# Editing a minibinder against a DUF3617 family protein

The target is a DUF3617 family protein from unclassified Gammaproteobacteria, or possibly one domain of it.

Target sequence: MMKKSLLGATFLLAANLAWADAVITLPTQGFVDPCQSAQGAWSGRGRVTTEIMGMPIDCVYHGEAQVPYIAESGELSMDIQMTKESGFCPEGKSFSVHGTCRNGKLHLEVEDANINGTVSADGRSADLSGTVGVDVLGQYVIANIESMHLRKK

Starting binder, 69 residues: DEEDEELRALIKSLDPSEKRQMLSMYNRVSKKYGLDLDVDFSELEGLSDDEKLIAMFLELIRKYREAQQ

In silico complex, binder last:
Amino acid sequence: MMKKSLLGATFLLAANLAWADAVITLPTQGFVDPCQSAQGAWSGRGRVTTEIMGMPIDCVYHGEAQVPYIAESGELSMDIQMTKESGFCPEGKSFSVHGTCRNGKLHLEVEDANINGTVSADGRSADLSGTVGVDVLGQYVIANIESMHLRKK
Amino acid sequence: DEEDEELRALIKSLDPSEKRQMLSMYNRVSKKYGLDLDVDFSELEGLSDDEKLIAMFLELIRKYREAQQ
Repeated sequence: MMKKSLLGATFLLAANLAWADAVITLPTQGFVDPCQSAQGAWSGRGRVTTEIMGMPIDCVYHGEAQVPYIAESGELSMDIQMTKESGFCPEGKSFSVHGTCRNGKLHLEVEDANINGTVSADGRSADLSGTVGVDVLGQYVIANIESMHLRKK
Repeated sequence: DEEDEELRALIKSLDPSEKRQMLSMYNRVSKKYGLDLDVDFSELEGLSDDEKLIAMFLELIRKYREAQQ
């Protein structure tokens, strides 16, 4: 039966094509990692809290960040400039950090900081939080980054 | 001396509203830790607002550290 055999072969070929399409489409959910949009300029605002000698500290900073590039491995560096907007805390600081960003998850690590975050699916915003050790008024304290919201410029 | 200069810079960076909040913080910390602050108001007379806050907080920090011993 030529029509039945042709339909049978067509069905098997269509099934193989559908399987191949499904395989291709399934991996594409992770194909565009939002971290691959990390390169460039970011700006944002964050709130930092700590306690120094029993004094509760609650400060707001404006931040600028430059990511020169991101490796395929997800490794990156970031050049950061912080400017105080309010609070009893230092005016600001510029520094560089390194870390990783993979599958929308950002981790920045230096000796005295542990910062984690997520990059939005469209790659244009990020939310960070974590801790950083700082010396203030002769005391080493752990500051909390309560939230830092970054937008790509 | 280095700590003193850091405190001066921090206080000088505050706007007027934030400087008023520092007075509230001074009283709150003093009460919370039972600090017996002996501020000589005659020595503060004639100082600028910044210098008054700096002197008050230098004393607060000294008393806090004594209480931690």

The site spans three target stretches, Ile52 to Ile57, Lys84 to Glu91 and Asp135 to Gln139, which mix strand and loop. Three binder helices face it. All structures and binding changes here are computed predictions, not observations. Each variant edits the incumbent, the best design so far, and every edited residue is the binder's.

## Met25 to Phe and Arg65 to Asp

Met25 in helix 2 touches target Met55, and Arg65 in helix 3 hydrogen-bonds to the backbone of target Leu137. Computationally, the variant binds comparably to the starting design, which stays the incumbent.

Phe25 reaches target Ile52, Met53, Met55, Ile57 and Phe88, but Asp65 holds no contact. The pose shifts and helix 1 loses some packing, so gains and losses may cancel.

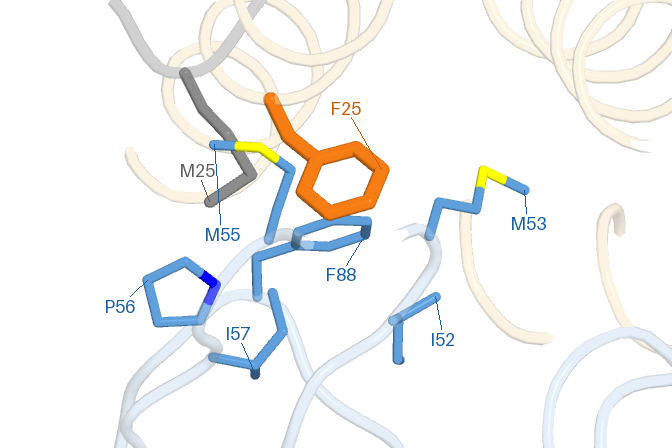
Met25 to Phe beside target Ile52, Met53, Met55, Ile57 and Phe88, with the old side chain gray, the new one orange and target residues blue. Here and below, any dashes link polar atoms that lie close in one sampled model; the text goes by what most predictions agree on, which may be fewer bonds.

## Met22 to Ala and Met25 to Phe

In helix 2, Met22 touches target Phe88 and Met25 touches target Met55. The predicted effect on binding is favorable, and both edits carry forward.

Ala22 still meets Phe88, while Phe25 spans target Ile52, Met53, Met55, Ile57 and Phe88. A broad ring suits this hydrophobic patch, and alanine may leave it room, though neither edit is tested alone.

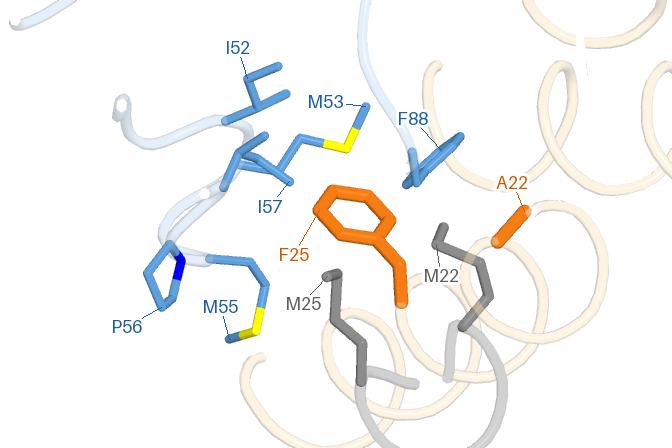
Met22 to Ala and Met25 to Phe near target Ile52, Met53, Met55, Ile57 and Phe88.

## Leu14 to Met and Leu60 to Tyr

Leu14, in a loop, rests against target Phe88, while Leu60 in helix 3 grazes target Met53. Predicted binding falls far below the incumbent's.

No reliable pose emerges. The larger tyrosine could crowd the binder's helices, or methionine could fit Phe88 less snugly.

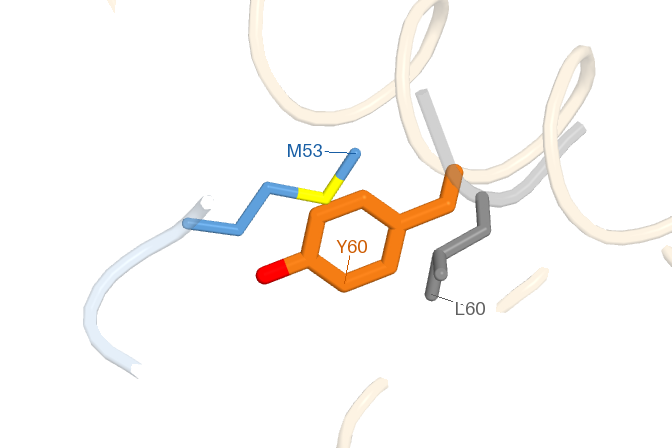
Leu60 to Tyr near target Met53, overlaid on the incumbent's pose.

## Glu6 to Asp and Glu18 to Asn

Glu6 in helix 1 touches target Val136 and Leu137, hydrogen-bonding to the latter's backbone. Glu18 in helix 2 forms a salt bridge with target Lys84 and a hydrogen bond to the target's Gly87 backbone. Our model suggests that the edits greatly hinder recognition.

The binder docks differently, and neither new residue keeps a contact. Both are shorter, and asparagine is uncharged, so lost reach and charge are likely causes.

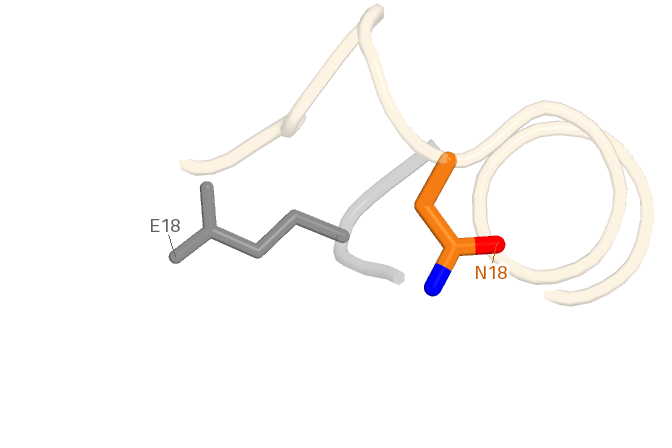
Glu18 to Asn, with the old binder overlaid on the new pose and no target residue close enough to draw.

## Arg28 to Gly and Val39 to Ile

Arg28 in helix 2 lies against target Met55, while Val39, in a loop, has no lasting target contact. Computationally, the variant binds favorably and becomes the incumbent.

Gly28 only brushes Met55, Ile39 stays off the target, and binder Lys32 moves from target Met55 to Gly54. Removing arginine may let helix 2 settle, or isoleucine may firm up the fold. The contacts leave this open.

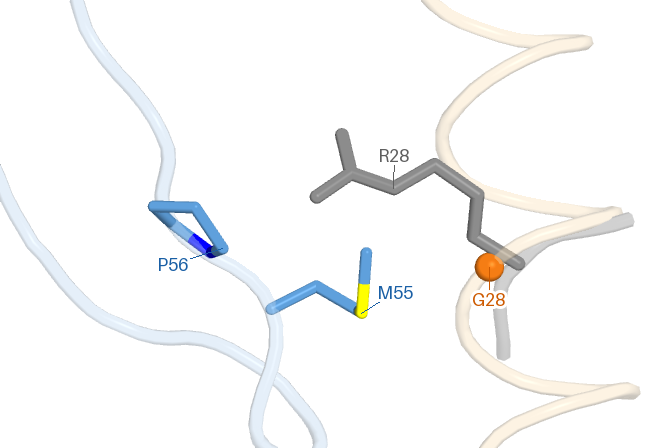
Arg28 to Gly beside target Met55 and Pro56.

## Glu3 to Asp and Glu18 to Lys

Glu3 in helix 1 touches target Gly138. Glu18 pairs with target Lys84 and meets target Ser86 and Gly87. The predicted effect is strongly unfavorable.

The model cannot place the binder with confidence. Lys18 would put a positive charge opposite Lys84, plausibly turning attraction into repulsion, though Asp3 may contribute.

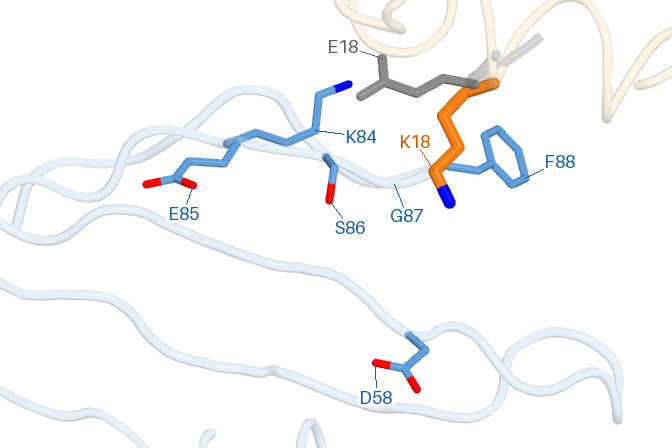
Glu18 to Lys near target Lys84, Ser86 and Gly87, overlaid on the incumbent's pose.

## Lys52 to Arg and Ala55 to Ile

Neither of these helix 3 residues holds a contact with the target. Predicted binding is about level with the incumbent's, so neither edit is kept.

Arg52 and Ile55 also stay clear of the target, which probably explains the tolerance.

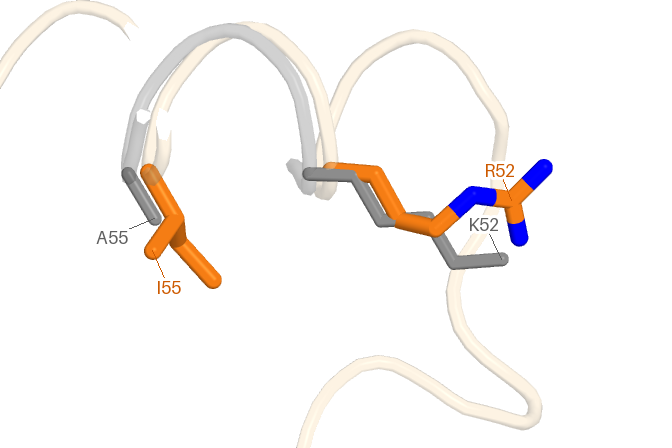
Lys52 to Arg and Ala55 to Ile, with no target residue close enough to draw.

## Ile11 to Met and Ile61 to Phe

Ile11 in helix 1 grazes target Phe88, and Ile61 in helix 3 touches target Met53. Our model suggests that the edits hardly affect recognition, and the incumbent stays.

Met11 now rests against Phe88, and Phe61 adds target Leu137 to Met53. Both hydrophobic replacements seem to fit, but extra contact brings no evident gain.

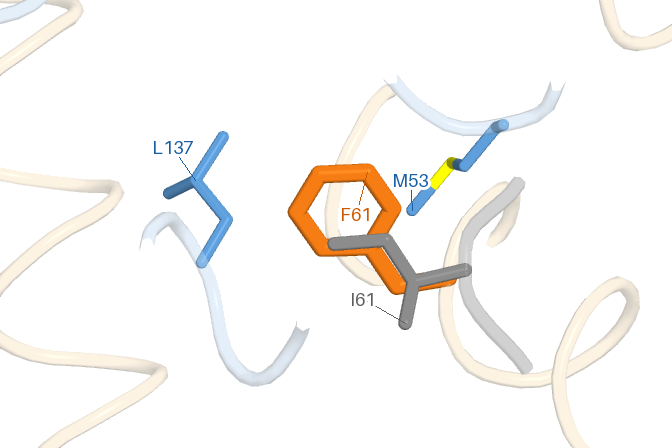
Ile61 to Phe near target Met53 and Leu137.

## Gln21 to His and Phe57 to Ile

Gln21 in helix 2 hydrogen-bonds to the backbone of target Phe88, and Phe57 in helix 3 leans on the same residue. Computationally, the variant binds less well than the incumbent.

His21 and Ile57 only skim Phe88. The ring of histidine may miss the geometry that a flexible amide achieves, and isoleucine has less reach than phenylalanine.

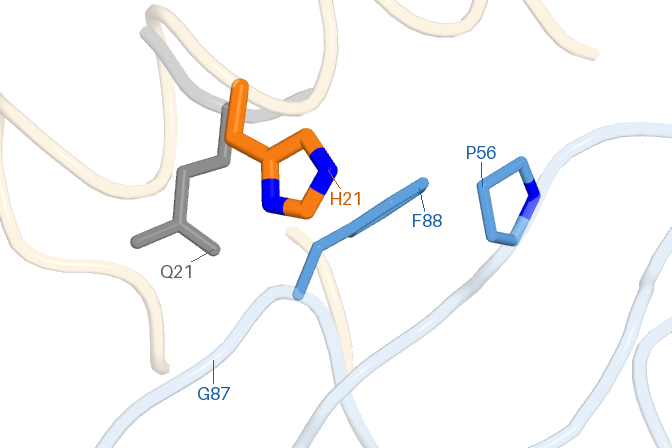
Gln21 to His near target Pro56, Gly87 and Phe88.

## Gln21 to Phe and Lys32 to Met

Gln21 bonds to the target's Phe88 backbone, while Lys32 in helix 2 touches target Gly54 and bonds to its backbone. The predicted effect is sharply unfavorable.

No dependable pose results. Neither new side chain can donate a hydrogen bond, so two backbone anchors are probably lost together.

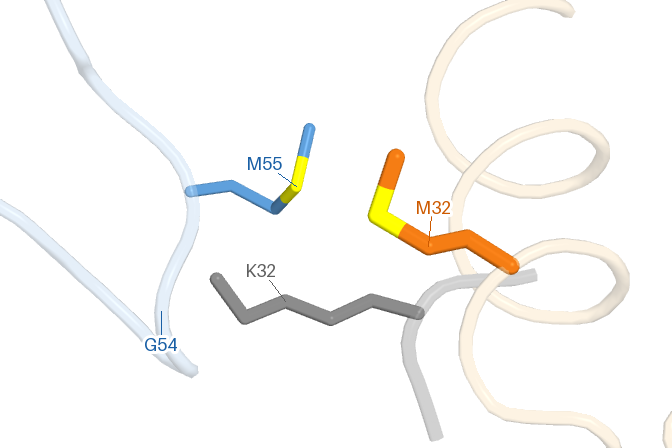
Lys32 to Met near target Gly54 and Met55, overlaid on the incumbent's pose.

## Glu18 to Thr and Gly28 to Leu

Glu18 engages target Lys84, Ser86 and Gly87, while Gly28 brushes target Met55. The model places this variant far below the incumbent.

Its docking is uncertain. Short, neutral threonine cannot form the salt bridge, a loss shared with the asparagine and lysine variants. Leu28 may also crowd Met55.

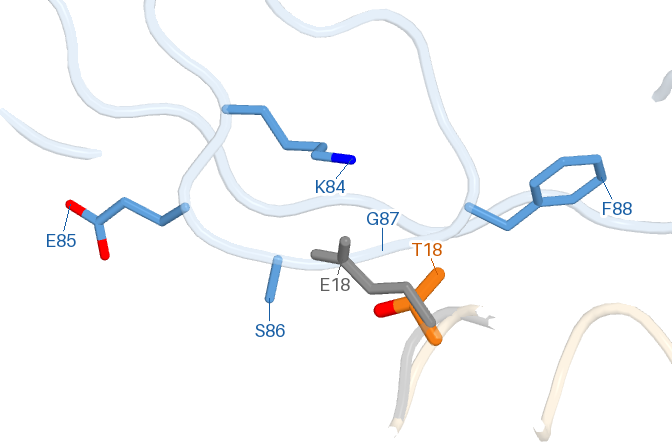
Glu18 to Thr near target Lys84, Ser86 and Gly87, overlaid on the incumbent's pose.

## Leu7 to Asp and Ala22 to Tyr

Leu7 in helix 1 touches target Leu137, and Ala22 touches target Phe88. Our model suggests that the edits severely hinder recognition.

It finds no convincing placement. Aspartate would put charge against a hydrophobic side chain. Tyrosine may be too bulky and rigid where flexible methionine once fitted.

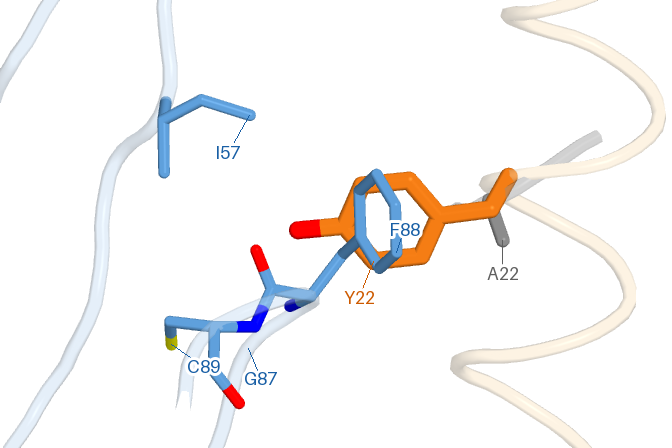
Ala22 to Tyr near target Ile57, Gly87, Phe88 and Cys89, overlaid on the incumbent's pose.

## Phe25 to Met and Lys32 to Arg

Phe25 covers the target's hydrophobic patch, and Lys32 bonds to the target's Gly54 backbone. Computationally, the variant binds far less well than the incumbent.

Met25 meets target Met55, Pro56 and Phe88 but gives up Ile52, Met53 and Ile57. Arg32 holds no contact, and binder Gln21 and Tyr33 lose their backbone hydrogen bonds. The ring may help position these neighbors, although arginine could share responsibility.

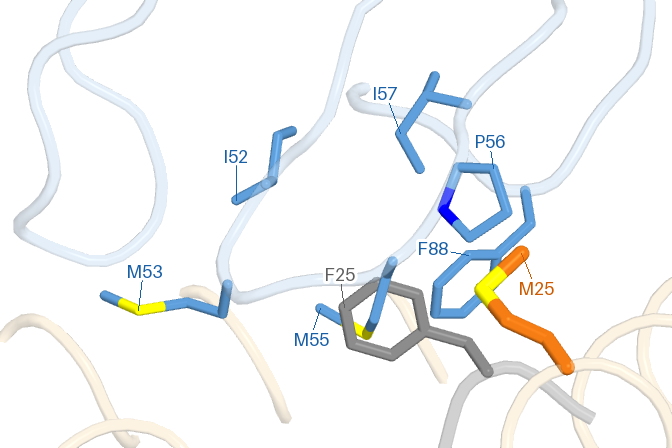
Phe25 to Met near target Ile52, Met53, Met55, Pro56, Ile57 and Phe88.

## Leu10 to Tyr and Tyr33 to Asn

Leu10 in helix 1 touches target Phe88 and Cys89. Tyr33 in helix 2 lies against target Met53 and hydrogen-bonds to its backbone. The predicted effect is heavily unfavorable.

The model settles on no trustworthy pose. Tyr10 may overfill its space, while Asn33 probably lacks the reach and surface to hold Met53.

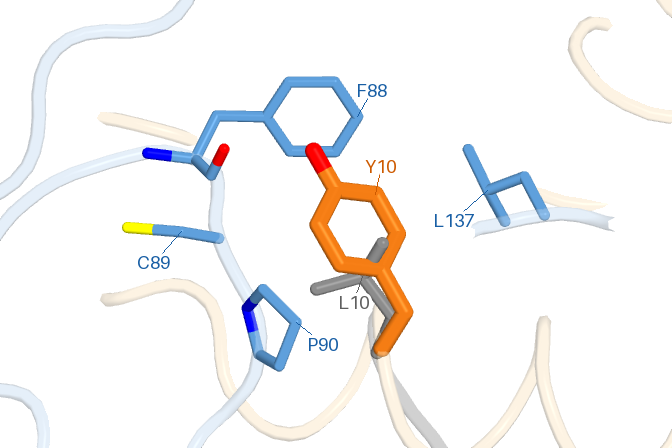
Leu10 to Tyr near target Phe88, Cys89, Pro90 and Leu137, overlaid on the incumbent's pose.

## Leu7 to Ala and Phe25 to Leu

Leu7 touches target Leu137, and Phe25 spans target Ile52, Met53, Met55, Ile57 and Phe88. Predicted binding lands far below the incumbent's.

Ala7 only grazes Leu137, Leu25 loses Ile52 and Met53, and binder Gln21 again loses its hydrogen bond. Both replacements are nonpolar but smaller, suggesting that hydrophobicity needs enough reach to be useful here.

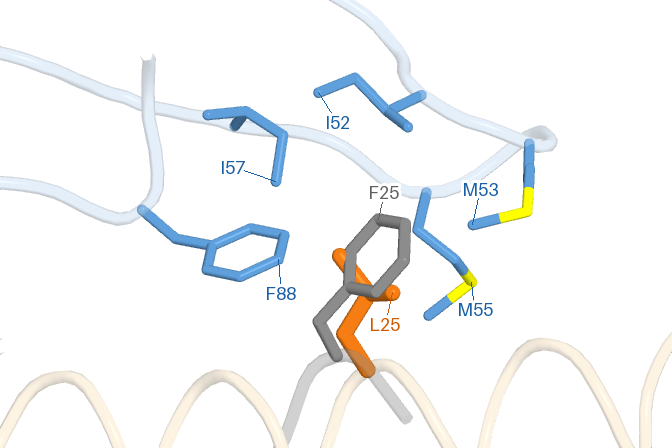
Phe25 to Leu near target Ile52, Met53, Met55, Ile57 and Phe88.

## Ser13 to Tyr and Val29 to Phe

Ser13 in helix 1 touches target Glu91, and Val29 in helix 2 meets target Met53 and Met55. Our model suggests that the edits strongly impair recognition.

The pose is unresolved. Both put large rings where small residues already reach the target, so crowding is plausible.

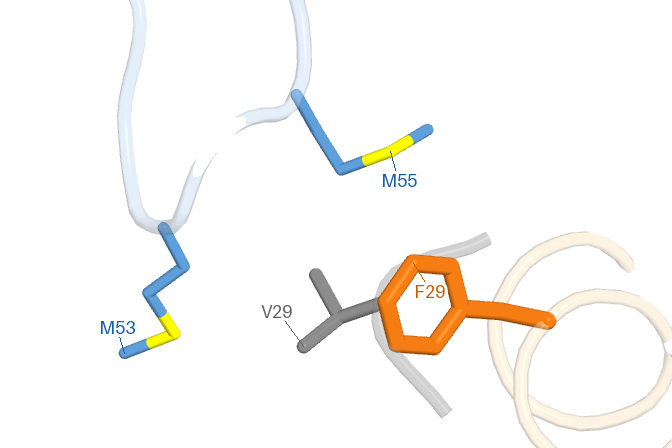
Val29 to Phe near target Met53 and Met55, overlaid on the incumbent's pose.

## Gly28 to Met and Tyr64 to Leu

Gly28 skims target Met55, and Tyr64 in helix 3 lies against target Met53. Computationally, the variant binds much less well than the incumbent.

No credible pose appears. Leu64 may fall short of Met53. Met28 could interfere too, but arginine once fitted there, so size alone is a weak explanation.

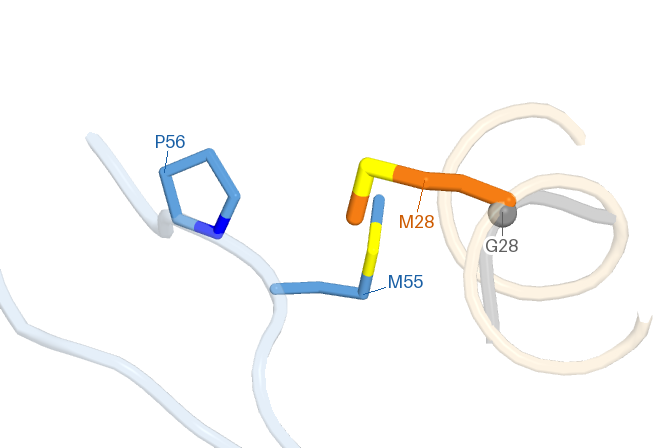
Gly28 to Met near target Met55 and Pro56, overlaid on the incumbent's pose.

## The final design and what the target wants

The best design carries Met22 to Ala, Met25 to Phe, Arg28 to Gly and Val39 to Ile. It is predicted to bind far better than the start, with a confidently modelled interface.

Final sequence: DEEDEELRALIKSLDPSEKRQALSFYNGVSKKYGLDLDIDFSELEGLSDDEKLIAMFLELIRKYREAQQ

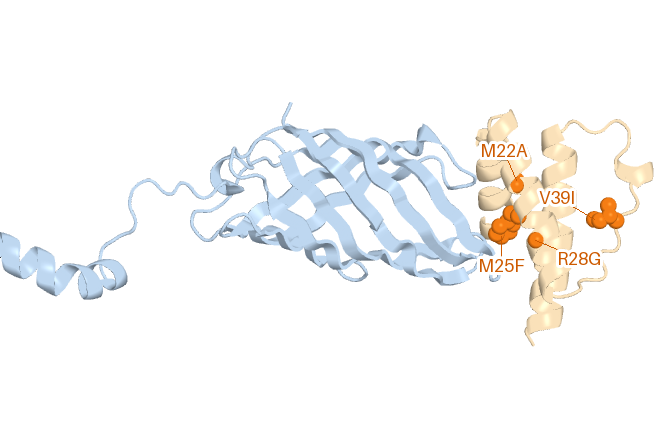
The final complex, with the target pale blue, the binder pale orange and side chains that differ from the start as orange spheres.

The predictions favor phenylalanine at binder position 25, bridging the target's Ile52 to Ile57 stretch and Phe88, with compact neighbors at 22, 28 and 29. They also favor hydrophobic cover: binder Leu10, Leu14 and Phe57 on target Phe88, binder Leu7 on target Leu137, and binder Tyr33, Ile61 and Tyr64 on target Met53.

Around this core, they favor long polar side chains. Binder Glu18 pairs with target Lys84, while binder Glu6, Gln21, Lys32 and Tyr33 bond to the target backbone at Leu137, Phe88, Gly54 and Met53, respectively.

Because the edits come in pairs, individual roles remain inferences. On that basis, the predictions argue against removing the negative charge at binder position 18, shrinking 7 or 25, disturbing the backbone hydrogen bonds, or forcing aromatic rings into 10, 13, 22 or 29.